A tryptophan near the end of the chain marks one edge of our site, which runs along two helical stretches and the loop between them. It belongs to the target, a ParD family antitoxin of a type II toxin-antitoxin system from Terriglobia. Every structure and effect on binding here comes from computation, not experiment.

The target reads: MQINLTSEDEKLIEKRLRSGVFANAEEVIHRALESLDAEEDWLQDHKTAINEKIERAIAQFERGEGLTGEESKERLQSKKTAWRAEQRRE

Our first template, an 86-residue minibinder, reads: MSEELILAVANALDVFIYFAEKGRWPPNLQDDLIEIVLDIVAIPDPELRRALKRAVRRAYKRAKKRDPDSNPTDLLEFLEEIVNSR

In silico complex, binder last:
Amino acid sequence: MQINLTSEDEKLIEKRLRSGVFANAEEVIHRALESLDAEEDWLQDHKTAINEKIERAIAQFERGEGLTGEESKERLQSKKTAWRAEQRRE
Amino acid sequence: MSEELILAVANALDVFIYFAEKGRWPPNLQDDLIEIVLDIVAIPDPELRRALKRAVRRAYKRAKKRDPDSNPTDLLEFLEEIVNSR
């Protein structure tokens, strides 16, 4: 397969080559394609995981399972405390 | 793809709000939502973060209008804190 690069694409490739990290334009393109694939896989995996969590919650609701409002509130406060403490260390 | 992810997040927020309005609190969904939002903001993708921020804000406004002292409103306020912190 052959493609024609725009001048904008060529400028981006030349920029990466000047960094000294890549041996040639083919390596720049390969790394960019690998990065694109990894990002797409991550997004798809997380979409799938979220939908599974929704389905689990619906099934729990249909079975009458759940926390009390007080238990839910306690869990939230615990998460807030942990997250805010982590932010101060950064 | 990122639009589909954010739509899934928005749907999960709506499901949580719905269950809370019925007085029922799924055992895991609240913690799952927090973890999902934390995972998304860790990605260096400004467009994805902006879309998440918009979805959380819309859900927050709806929950606050119905009951500003409710657990869903409290959760959504925390989620806004996370998405705005970077």

Each round makes substitutions in the template, the best binder so far.

After S2E+F78R, does the binder attach better than before? No, it is predicted to attach far less well. Binder S2 only grazes target L43, whereas F78, on helix 4, nestles among target L76, K79, K80 and W83. The variant cannot be placed reliably, so its contacts are unknown. Putting a positive charge beside lysines in place of a ring is the likelier culprit, though neither substitution is tested alone.

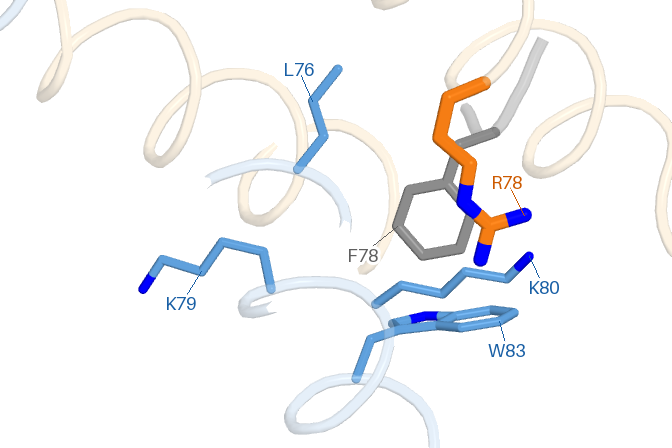
F78R is shown with target L76, K79, K80 and W83, the old side chain in gray, the new in orange and target residues in blue. Dashes in these pictures mark polar contacts in a single prediction; some don't hold up in repeat predictions, and the text doesn't count them.

With L48F+I82Q, does the binder bind more or less avidly? Much less avidly, the prediction says. Binder position 48 gives up a marginal touch on target L43. Q82 still lies against target W83 and adds a hydrogen bond, but binder P27 trades target Q60, G66 and R75 for L67. A polar amide may suit the tryptophan less than isoleucine does, or the larger F48 may disturb the fold.

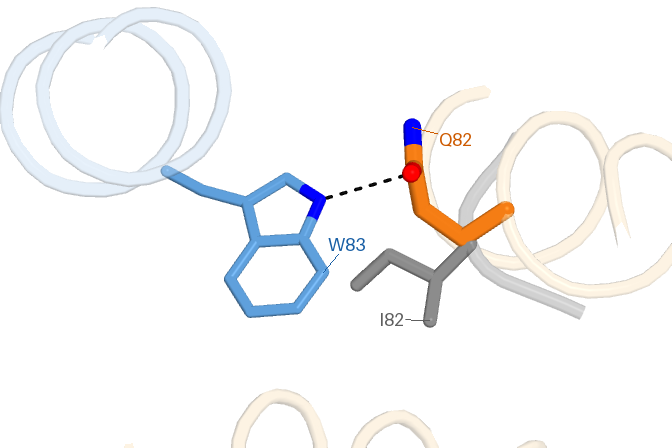
I82Q is shown beside target W83.

Does the F19D+L75F variant still hold on as well? No, its modelled hold is far weaker. Binder F19, on helix 1, covers target A57, I58 and F61, while aspartate reaches only F61, and the adjoining binder loop loses contacts too. Position 75 meets target L76 either way, so suspicion falls on placing a charge against a hydrophobic patch.

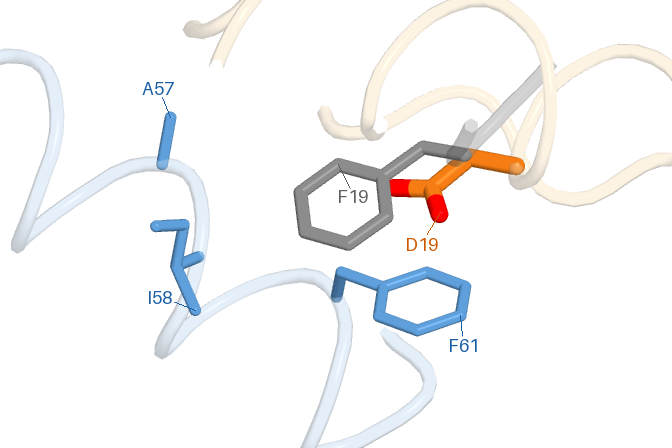
F19D is shown with target A57, I58 and F61.

Does R24V+I82F outperform the template? No, it is predicted to underperform. In the binder's loop, valine stays against target F61 but loses the arginine's hydrogen bond to that backbone and its contact with target G64. F82 still meets target W83, while binder F78 parts from target K79. Either substitution could carry the cost.

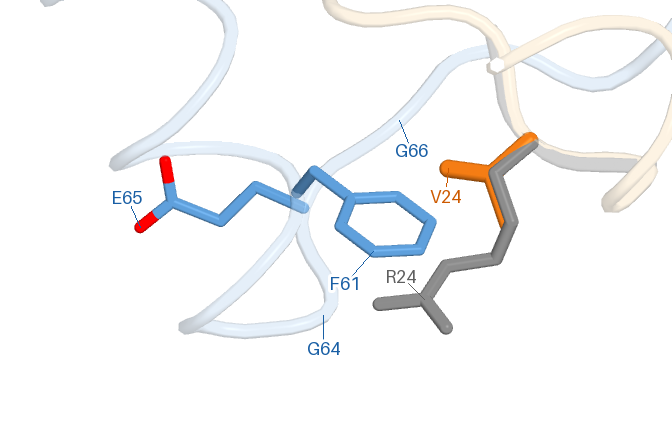
R24V is shown with target F61, G64, E65 and G66.

If N71H+I82Y were made, would the binder lose grip? Yes, its grip is expected to loosen. H71 exchanges a hydrogen bond to the target's G69 backbone for one to S72, and leans on target K73 and L76. Y82 keeps target W83, but binder F78 again leaves target K79, and binder D31 loses its salt bridge to target R75. Both aromatic replacements at 82 may crowd F78.

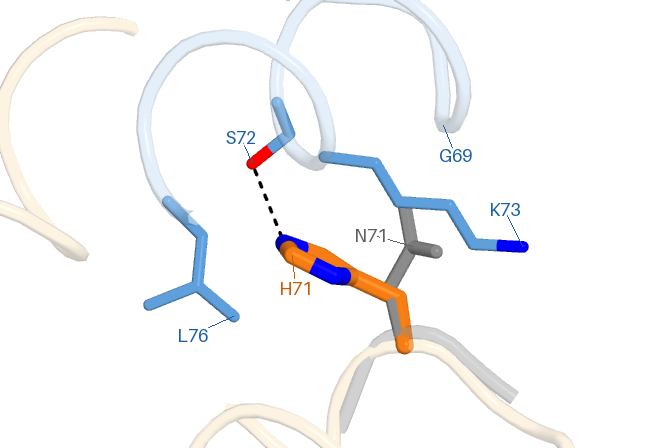
N71H is shown with target G69, S72, K73 and L76.

Does W25Y raise, lower or preserve binding? It raises predicted binding, and the variant becomes the template. Either ring, in the binder's loop, lies along target L67, T68, G69 and S72, with a hydrogen bond between its backbone and that of L67. The smaller tyrosine may fit more comfortably, but the unchanged contacts do not explain the gain.

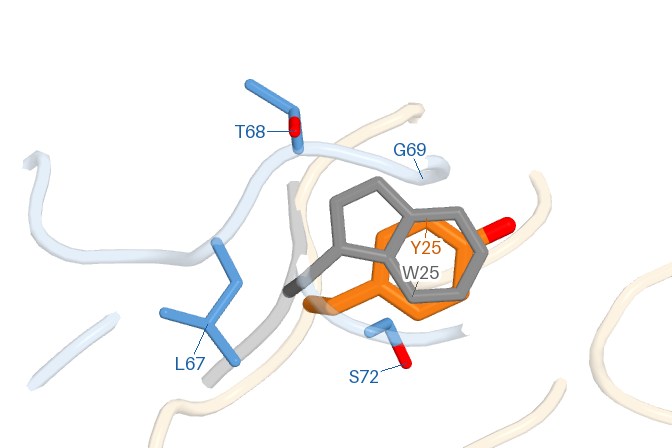
W25Y is shown with target L67, T68, G69 and S72.

Would you say the binder attaches better after D74E? No, it is computed to attach about as before. On helix 4, D74 touches target L76, hydrogen-bonds to Q77 and pairs with K80. The longer glutamate pairs with target K73 instead, apparently an even trade. We keep D74.

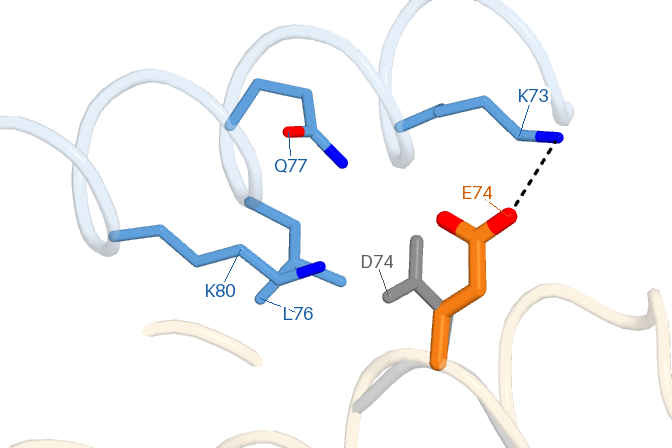
D74E is shown with target K73, L76, Q77 and K80.

After E35R, is binding more or less avid? Apparently neither; predicted binding looks unchanged. Binder E35, on helix 2, forms a salt bridge with target K79, while arginine finds no lasting partner. That bridge seems to add little, as is common when water competes for the charges.

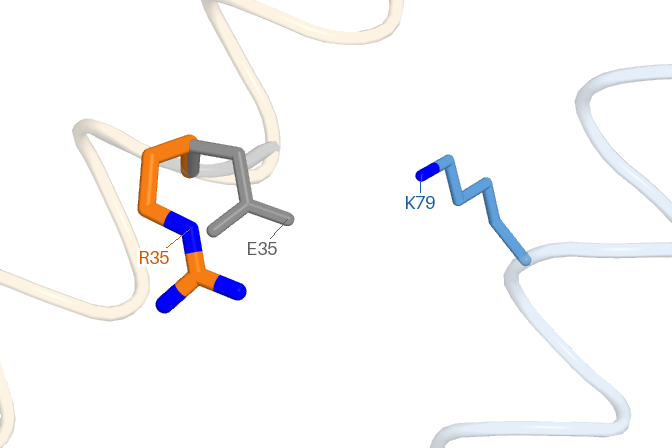
E35R is shown beside target K79.

Does the S2K+I43R variant hold on as well as the template? Yes, and even better in the prediction, so both substitutions go forward. Where serine only brushed target L43, K2 rests against it and forms a salt bridge with target E39. Binder R43, in a loop, lies on target W42 as isoleucine did. Added positive charge plausibly suits this acidic end of the site, but we cannot divide the credit.

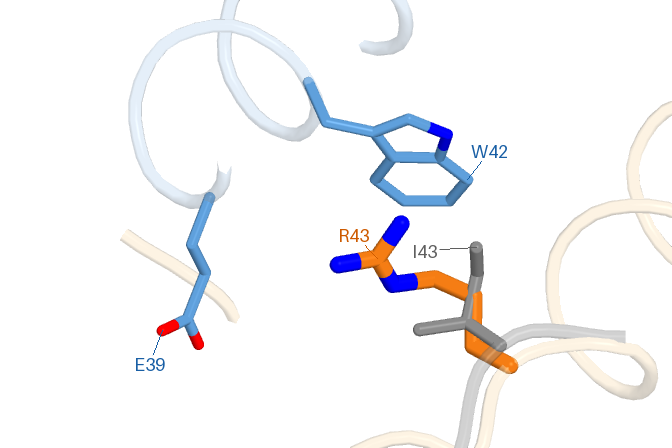
I43R is shown with target E39 and W42.

Does A8L+I34V outperform this new template? No, they are predicted to perform alike. On helix 1, leucine extends the alanine's contact with target I50 to K47 and N51. On helix 2, the shorter valine nearly lets go of target K79. A gain and a loss may cancel, or both may be unimportant.

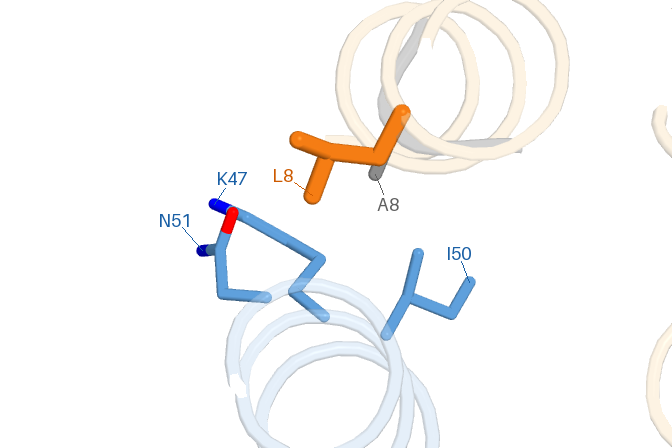
A8L is shown with target K47, I50 and N51.

Would F16L+D74R cost the binder its grip? No, the modelled grip stays the same. Binder position 16 loses only a faint touch on target S72. R74 abandons the aspartate's contacts with target L76, Q77 and K80 and sits near the like charge of target K73. We might expect a penalty, so position 74 looks more forgiving than its contacts suggest.

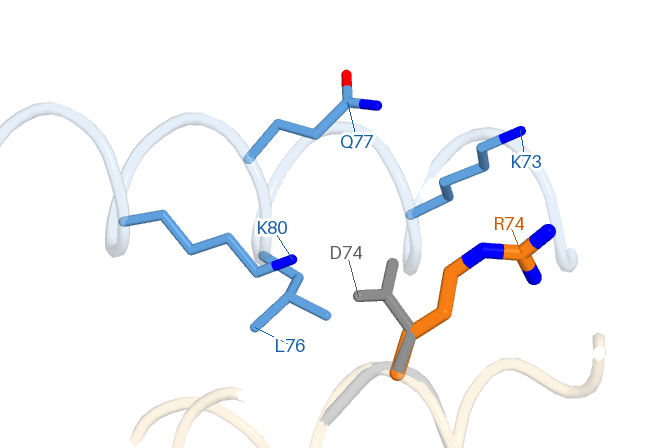
D74R is shown with target K73, L76, Q77 and K80.

Is binding raised, lowered or preserved by E4M+N71H? It is preserved, by computation. Methionine gives up the salt bridge from binder E4 to target K47. Histidine replaces hydrogen bonds to target G69 and K73 with one to S72, again lying against K73 and L76. Its tolerance here points toward I82Y as the trouble in the earlier pairing, without proving it.

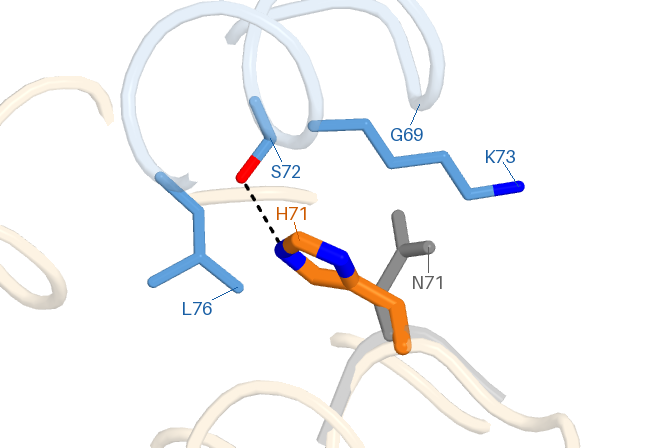
N71H is shown among target G69, S72, K73 and L76.

After Y25T+R43D, does the binder attach any better? No, predicted attachment is about as before. Threonine loses the ring's packing but keeps the backbone bond to target L67 and adds a hydrogen bond to target S72, perhaps in compensation. D43 still rests on target W42 despite the reversed charge, which suggests that binder position 43 need not be positive.

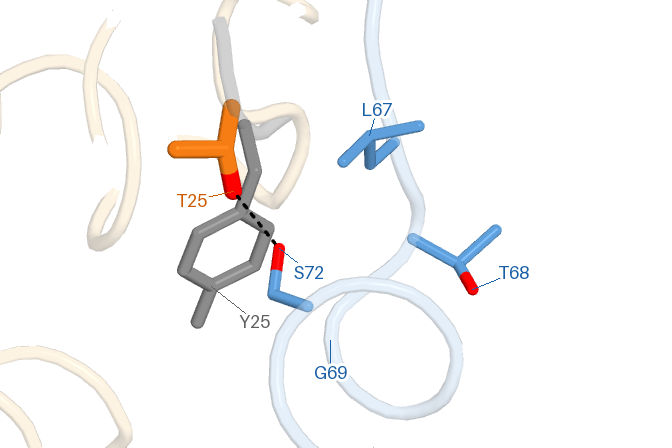
Y25T is shown with target L67, T68, G69 and S72.

Does A12Y+N28D make the binder more or less avid? Neither, it seems from the prediction. On helix 1, tyrosine spreads beyond target I54 to I50 and K53. In the binder's loop, position 28 goes from skimming target Q60 to a salt bridge with target R56. The contacts do not explain why these additions bring no gain.

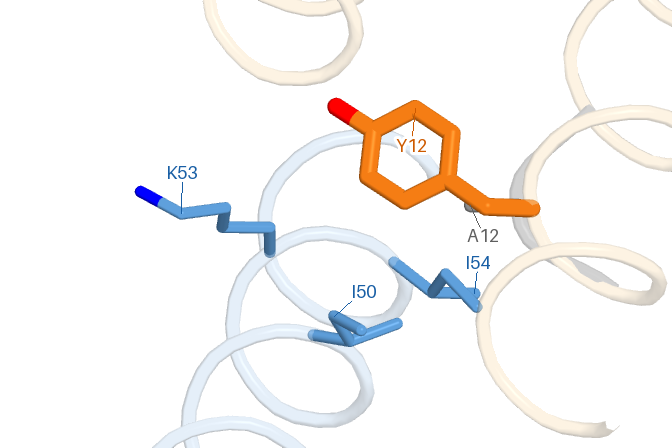
A12Y is shown with target I50, K53 and I54.

With N28D alone, does the binder still hold on? Yes, just as well, as modelled. This time the aspartate hydrogen-bonds to target Q60, which asparagine hardly reached. Its change of partner between rounds suggests that neither pairing is strongly preferred.

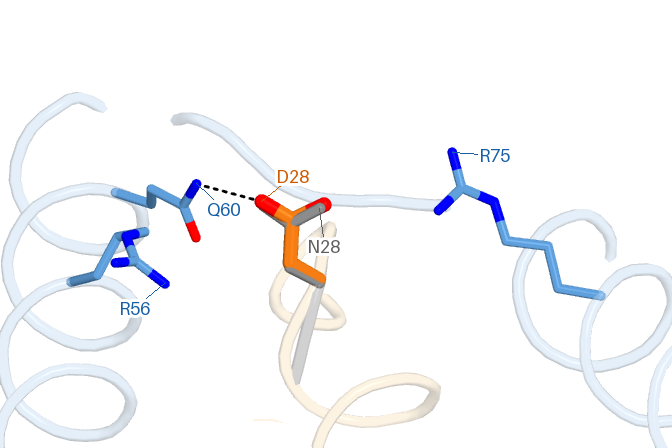
N28D is shown with target R56, Q60 and R75.

Does L76F outperform the template? No, their computed binding is alike. Binder position 76 sits on helix 4, but neither leucine nor phenylalanine keeps contact with the target, which probably explains the indifference.

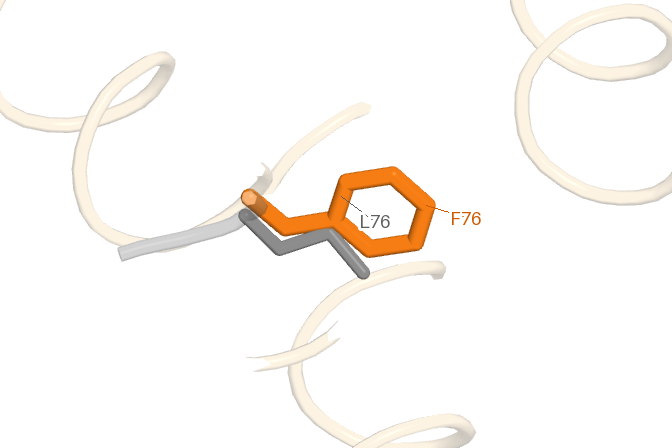
The binder's L76F is shown with no target residue close enough to draw.

The best design overall therefore carries S2K+W25Y+I43R. It is predicted to bind far better than the starting design, and its interface is modelled with confidence.

Its sequence reads: MKEELILAVANALDVFIYFAEKGRYPPNLQDDLIEIVLDIVARPDPELRRALKRAVRRAYKRAKKRDPDSNPTDLLEFLEEIVNSR

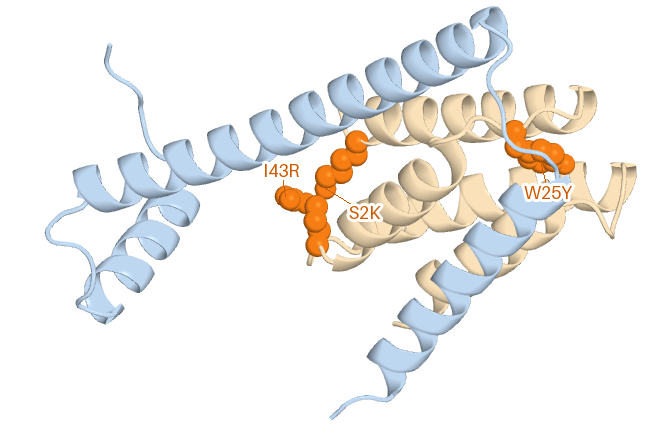
The whole final complex is shown with the target in pale blue, the binder in pale orange and the side chains that differ from the start as orange spheres.

So what does this target want from a binder? The predictions favor hydrophobic anchors on both helical stretches: binder F19 against target A57, I58 and F61, and binder F78 with the compact I82 around target W83. Between those stretches, they favor a binder loop whose backbone pairs with target L67, with tyrosine preferred to tryptophan at 25 and R24 retained beside target F61. Near target E39 and W42, they favor K2 and R43 introduced together, although a positive charge at 43 appears dispensable.

They argue against charges at binder positions 19 and 78, and against glutamine or aromatic rings at 82, with the caution that each was tried alongside another substitution. Extra bulk at binder positions 8 and 12, or rearranged salt bridges at 4, 28, 35 and 74, brings no predicted gain in the variants tried, so the predictions favor protecting the anchors over simply adding contacts.